# Substitutions in a helical minibinder against a Lactobacillus cell surface protein

The surface covered by the binder is a stretch of strands and loops, rich in aspartate and small polar residues and interrupted by a few aromatic rings. It belongs to a Lactobacillus cell surface protein, of which the sequence here may be a single domain. All structures and binding effects described are inferred by computation, not observed in experiment.

Target: MDDKSSGKNNAKKTLTVSYKNYEISSEKTFKPNYTNNSWAGGSVSVDSITLYKTAKAYNYDSANDGKFTIQGFMQIHYVIKTKADVSVYPTQGTYIYSNGEQHGADSTESWDGDISKNVTKQGTVTVPVEKISSVNSVRVKFDASGQDFSDDSLDHDFDFTITLS

Starting binder, 88 residues: QNEKLREKLEKAFRRLIKAMSDLELFRRQHGGDGDDDEEYREFERELRSALEKALERFIKVAEVVFPDDGDREELREVVREVYRILDQ

This is the structural model for those sequences.
């Protein structure tokens, strides 16, 4: 029996968010290859965004926004390259969809924050989606600074929009 | 500048509050059912570490903003509340 080349896995796909599992009915990954160089402390890139549609609507309990119903998640992969000792917080950012939704990031992973000079740091941010069918862009807002709090030369507020195409 | 430093303190405080909320939410969603599970304990340790880091940053900024020890009582109250949560 040849079971290797024709192996379709009928197991349901799940995504884990904040230690909970959500059944996923579909996913689509976009490669925007976006780089923002407006900050003196380094560059911020988004090289992929994945939209996950859940198999059903779920009740979701957000640490910052309370309870609501979701139909999916947006997962954003960041690459940050530093030129200085910095602090930068996409995991604490505000994420605004073209459909009018606004969410804080509910990622529990704390890969960002203080980053040493000349480091490449990567991580994901996962953001809930209430109405998955009408998300065509995301506006992203978060802040950055240097680690020397008396010096504001590396202060920056990121505010950019990525179109999902 | 005092305005820029106060903004940095406010941001550090918001990050601290988020780290506290993340840990409390995790405990609310998983407490009692998974407390002897190694994956539960590992994830809780990660959340505790994030809270400790956020607290360390908050203290560093607060000490720059309030260099006089006489102005730090509210800082000490925040620190006590975080340690109460960490000790649960």

The binder meets the target with two helices. From helix 1, K8, K11 and R15 pair with the target's D155, D157 and D143, while L25, F26 and H30 lie against the target's D61, A63 and Y19. From helix 2, R57 reaches the target's S87, Y89, D114 and F149. Each trial makes several substitutions in the template, meaning the best binder so far, and is compared with it.

## Trial 1: K8→W/K11→Y/K60→W

Under this variant, interaction with the target is predicted to be strongly disfavoured. No reliable bound arrangement emerges, so only the old contacts can be read. Binder K8 forms a salt bridge with target D155 and hydrogen bonds to the backbone of F149 and D151, binder K11 pairs with target D143 and D157, and binder K60 only grazes target F149. Bulky neutral rings probably suit this acidic patch poorly.

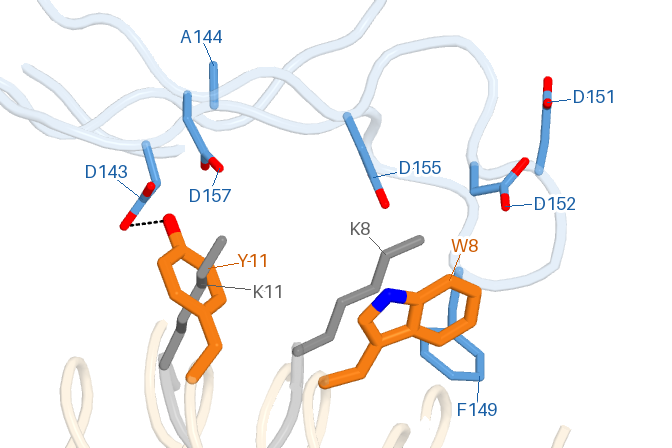
K8→W/K11→Y near target D143, F149, D155 and D157, with old side chains in gray, new ones in orange and target residues in blue. Throughout, dashed lines are the polar contacts of just the one model drawn; only those that persist from model to model count as bonds in the text.

## Trial 2: R15→A/R28→N/E39→D

The computed outcome for engagement of the target is a loss. Binder R15 lies along target Y89 and Q92 and pairs with D143, whereas alanine retains only the Q92 contact. Binder R57 picks up a salt bridge to target D143, evidently without compensating. Positions 28 and 39 make no stable contact before or after, which points to the shortened side chain at 15 as the likely cause.

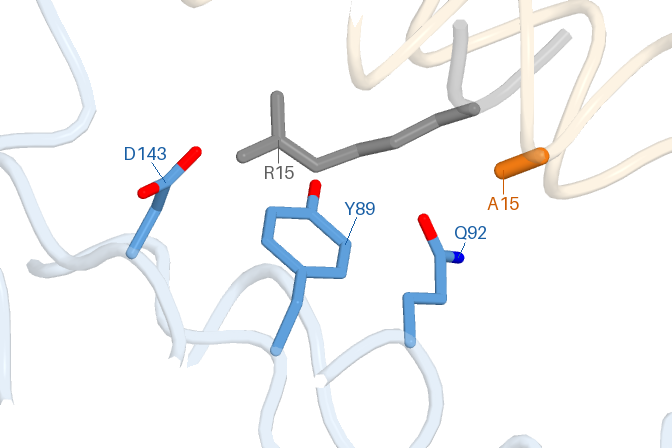
R15→A with target Y89, Q92 and D143.

## Trial 3: K8→V/K11→N/R57→T

The binder bearing these substitutions is predicted to underperform the template by a wide margin, and cannot be placed on the target with confidence. Besides the lysines facing the acidic patch, it gives up R57, which hydrogen bonds to target S87 and Y89 and pairs with D114. The replacements are all shorter and uncharged, so lost reach and charge are plausible causes, though their shares cannot be separated.

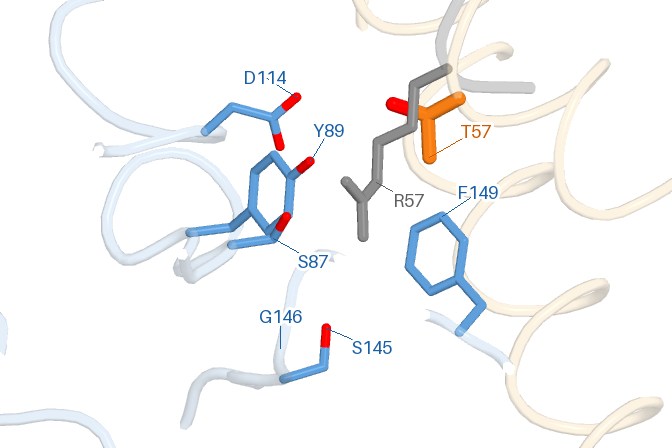
R57→T with target S87, Y89, D114 and F149.

## Trial 4: L5→H/F26→M/E39→D

With this variant, modelled interaction is essentially unaffected, and the template is retained. Binder L5 rests against target F149, while histidine merely brushes that loop. Methionine at 26 preserves the contact with target Y19, and position 39 remains disengaged. Neither L5 nor an aromatic ring at 26 appears essential.

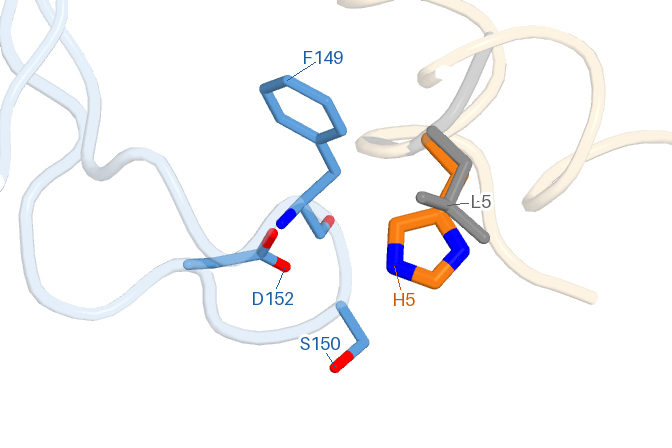
L5→H with target F149, S150 and D152.

## Trial 5: K11→L/K18→E/R57→K

The predicted result is a loss of engagement. Leucine at 11 still touches target D143 but cannot form salt bridges with it or with D157. Lysine at 57 keeps the links to target S87 and D114 but loses Y89, consistent with its amine offering less than arginine's broad, flat guanidinium group. Position 18 stays in marginal contact, although glutamate brings negative charge towards an already acidic surface.

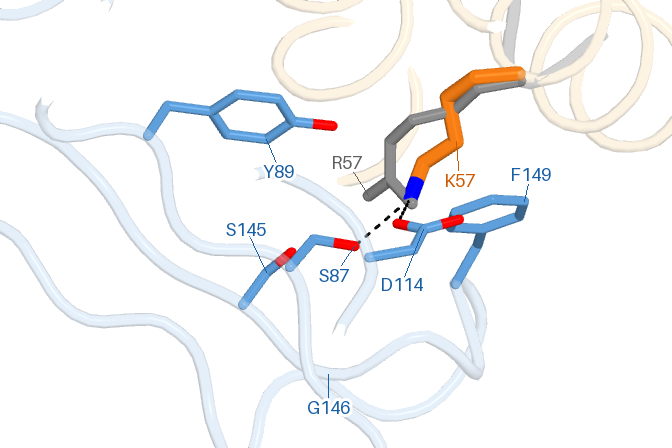
R57→K with target S87, Y89, D114 and F149.

## Trial 6: K8→A/F26→L/V61→A

This binder falls short of the template in the prediction. Binder A8 and A61 still meet target F149, and binder L26 still meets target Y19. What disappears is the salt bridge from K8 to target D155, its hydrogen bonds to the target backbone, and the contact of binder L5 with target F149. Nonpolar contact alone seems insufficient at position 8.

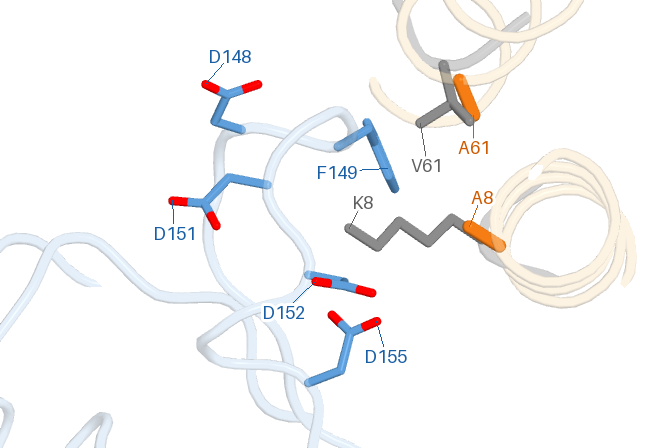
K8→A/V61→A with target F149, D151 and D155.

## Trial 7: R15→K/L25→H/E46→S

Under this variant, interaction is predicted to be favoured, and it becomes the template. Binder L25 simply leans on target D61 and A63; histidine also reaches S62 and hydrogen bonds to both the side chain and backbone of D61. Serine at 46 bonds to the backbone of target T108, where glutamate had no stable partner. Lysine at 15 preserves arginine's contacts, although binder K11 loses its salt bridge to target D143. The gain plausibly comes from matching polar groups to polar loops and strand edges.

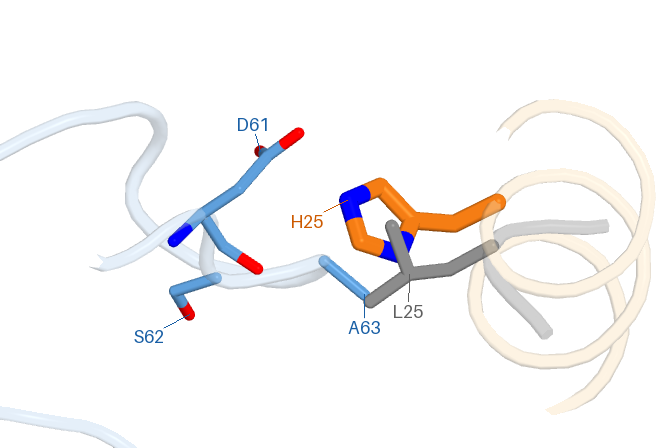
L25→H with target D61, S62 and A63.

## Trial 8: K4→T/K18→P/F26→W

The computed effect on engagement is a loss. In the template, binder K18 now lies against target Q92 and hydrogen bonds to A105 and S107. Proline leaves only a backbone bond to S107 and may distort helix 1. Binder D22 also comes close to the like-charged target D106. Binder T4 and W26 make contact with target D152 and Y19 respectively, so proline is the most likely culprit.

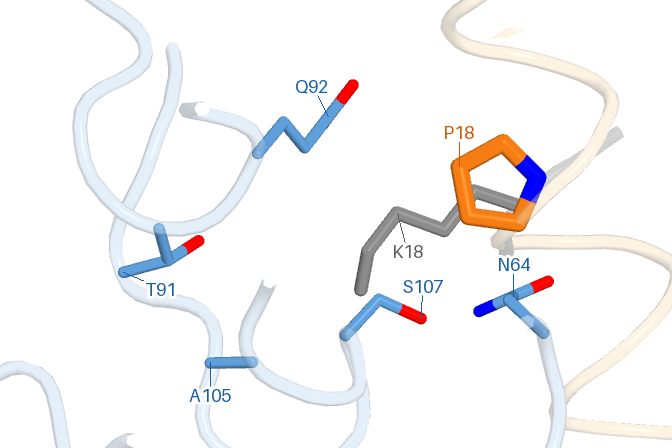
K18→P with target Q92, A105 and S107.

## Trial 9: L5→N/K11→S/H25→Y

The binder carrying these substitutions is expected to perform far below the template. Serine at 11 loses the salt bridge to target D157 and scarcely reaches D143. Tyrosine at 25 still hydrogen bonds to target D61, but loses the bond to its backbone and the contact with S62, perhaps because it is too long for the site. Asparagine at 5 gives up an already slight contact.

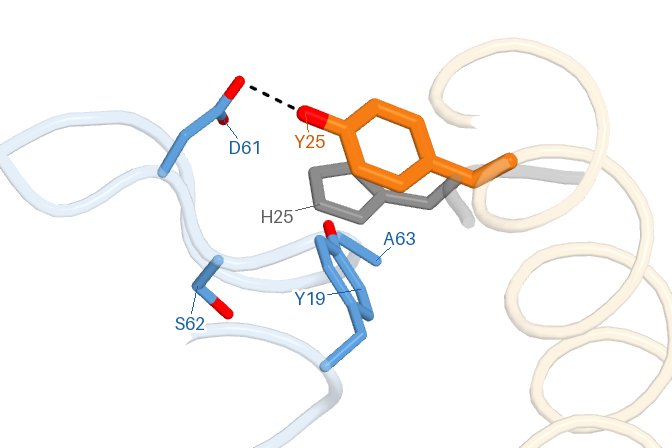
H25→Y with target D61, S62 and A63.

## Trial 10: H30→N/D33→A/A54→K

The predicted outcome is an improvement, and all three substitutions are carried forward. Asparagine at 30 keeps histidine's contact with target Y19 and adds a hydrogen bond to K20. Lysine at 54 extends to target Y89 and Q92, which alanine did not engage. Alanine at 33, in the binder's loop, only skims target Y19 but removes a negative charge. Any of these could contribute.

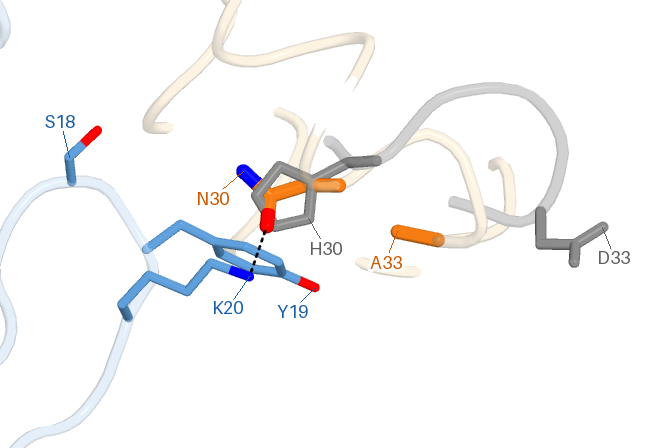
H30→N/D33→A with target S18, Y19 and K20.

## Trial 11: K18→R/A50→G/V64→Y

This binder outperforms the template in the prediction and replaces it. Binder K18 by now touches only target Q92, whereas arginine, with more donor groups, hydrogen bonds to target N64 and the backbone of Q92 and A105. Binder Y64 covers target F149 and S150, where valine hardly reached F149. Position 50 remains marginal. The new contacts apparently outweigh those that binder L5, K8 and R57 lose with target F149.

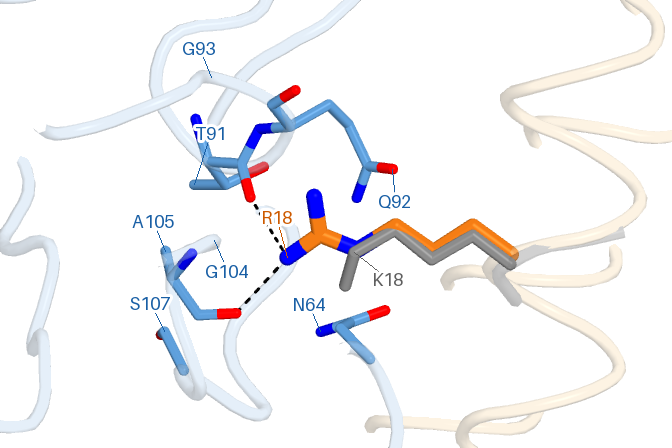
K18→R with target N64, Q92 and A105.

## Trial 12: D37→Y/E39→V/Y40→V

With this variant, modelled interaction is strongly disfavoured. In the template, binder D37, E39 and Y40 gather around target Y19, with D37 hydrogen bonding to it. None of the replacements holds a stable contact, the binder shifts, and its N30 and K11 lose their links to target K20 and D157. The loop and the start of helix 2 thus seem to help set the position of the whole binder.

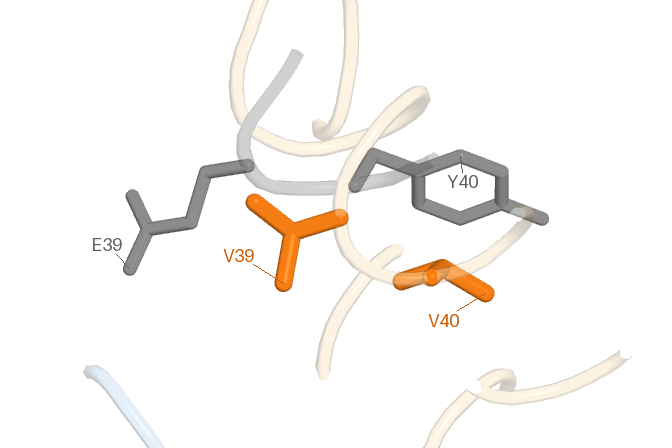
E39→V/Y40→V, with the old binder laid onto the new pose and no target residue near enough to be drawn.

## Trial 13: K15→E/S21→P/Y64→F

The computed outcome is a large loss. Glutamate at 15 replaces the salt bridge to target D143 with a close approach of like charges. Proline at 21 remains at the edge of the interface but may strain helix 1, and binder R18 trades its hold on target Q92 for D65. Phenylalanine at 64 keeps tyrosine's contacts, leaving charge reversal and proline as the likelier explanations.

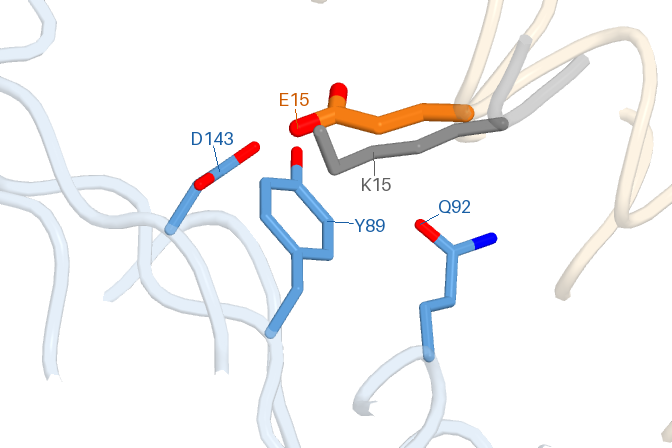
K15→E with target Y89, Q92 and D143.

## Trial 14: K15→F/F43→L/R57→L

The binder bearing these substitutions is predicted to underperform the template. Phenylalanine at 15 lies against target Y89 and Q92 but offers D143 no charge. Leucine at 57 forfeits the bonds to target S87, Y89, S145 and D114. Leucine at 43 keeps target Y19 and T108 but no longer spans T16 and S18. Hydrophobic contact appears a poor exchange for these polar links.

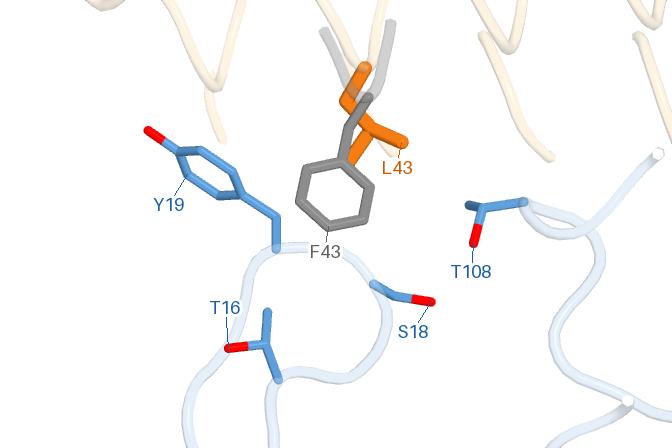
F43→L with target T16, S18, Y19 and T108.

## Trial 15: E39→R/F43→Y/S46→V

Under this variant, interaction is expected to be disfavoured. Tyrosine at 43 stays with target Y19 and gains a backbone hydrogen bond, but loses T16, S18 and T108. Valine at 46 has no hydroxyl to offer the backbone of target T108. Arginine at 39 makes only glancing contact with target Y19, and binder N30 releases target K20. Together these changes probably loosen this end of the interface.

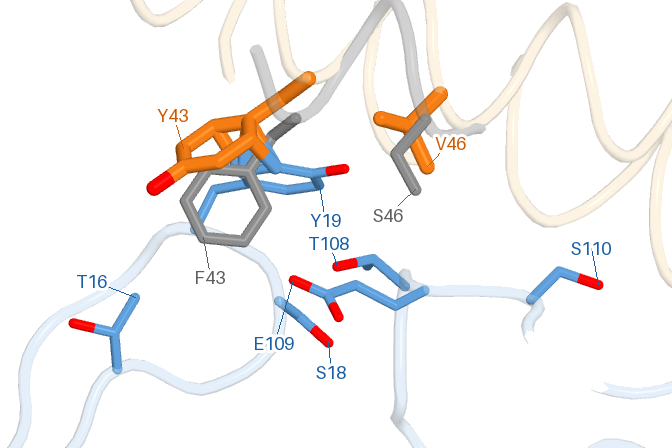
F43→Y/S46→V with target T16, S18, Y19 and T108.

## What the target asks of a binder

The best design is that of trial 11, carrying R15→K/K18→R/L25→H/H30→N/D33→A/E46→S/A50→G/A54→K/V64→Y. It is predicted to engage the target far better than the starting binder, with a confidently modelled interface.

Final binder: QNEKLREKLEKAFRKLIRAMSDLEHFRRQNGGAGDDDEEYREFERSLRSGLEKKLERFIKVAEYVFPDDGDREELREVVREVYRILDQ

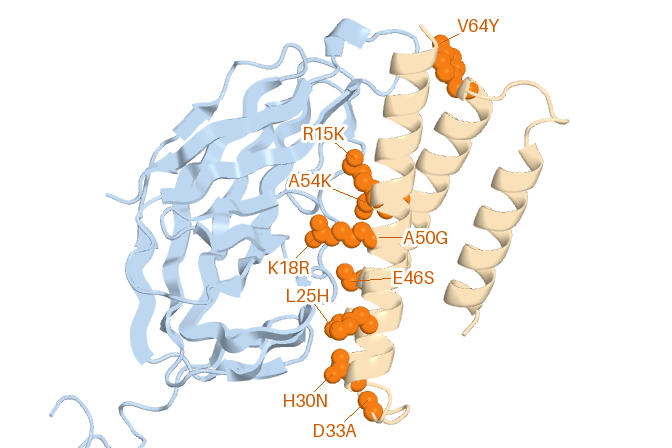
The final complex, with the target in pale blue, the binder in pale orange and side chains that differ from the start as orange spheres.

Because substitutions were made in groups, preferences at single positions are inferences. The predictions most consistently favour positive side chains at binder positions 8, 11 and 15, facing target D152, D155, D157 and D143, with either lysine or arginine serving at 15. They favour arginine at binder 57, linking target S87, Y89, S145 and D114, and at binder 18, reaching target N64, Q92 and A105.

Elsewhere they favour compact hydrogen-bonding residues: binder H25 for target D61, N30 for target K20 and S46 for the target T108 backbone. The target's aromatic rings appear best covered, Y19 by binder D37, Y40 and F43, Y89 by the long side chains of binder K15 and K54, and F149 by binder V61 and an aromatic residue at 64.

The predictions discourage neutralising or reversing the positive charges that face the aspartates, placing proline in helix 1, and replacing the residues around target Y19 at binder positions 37 to 43 with ones that cover less of that site.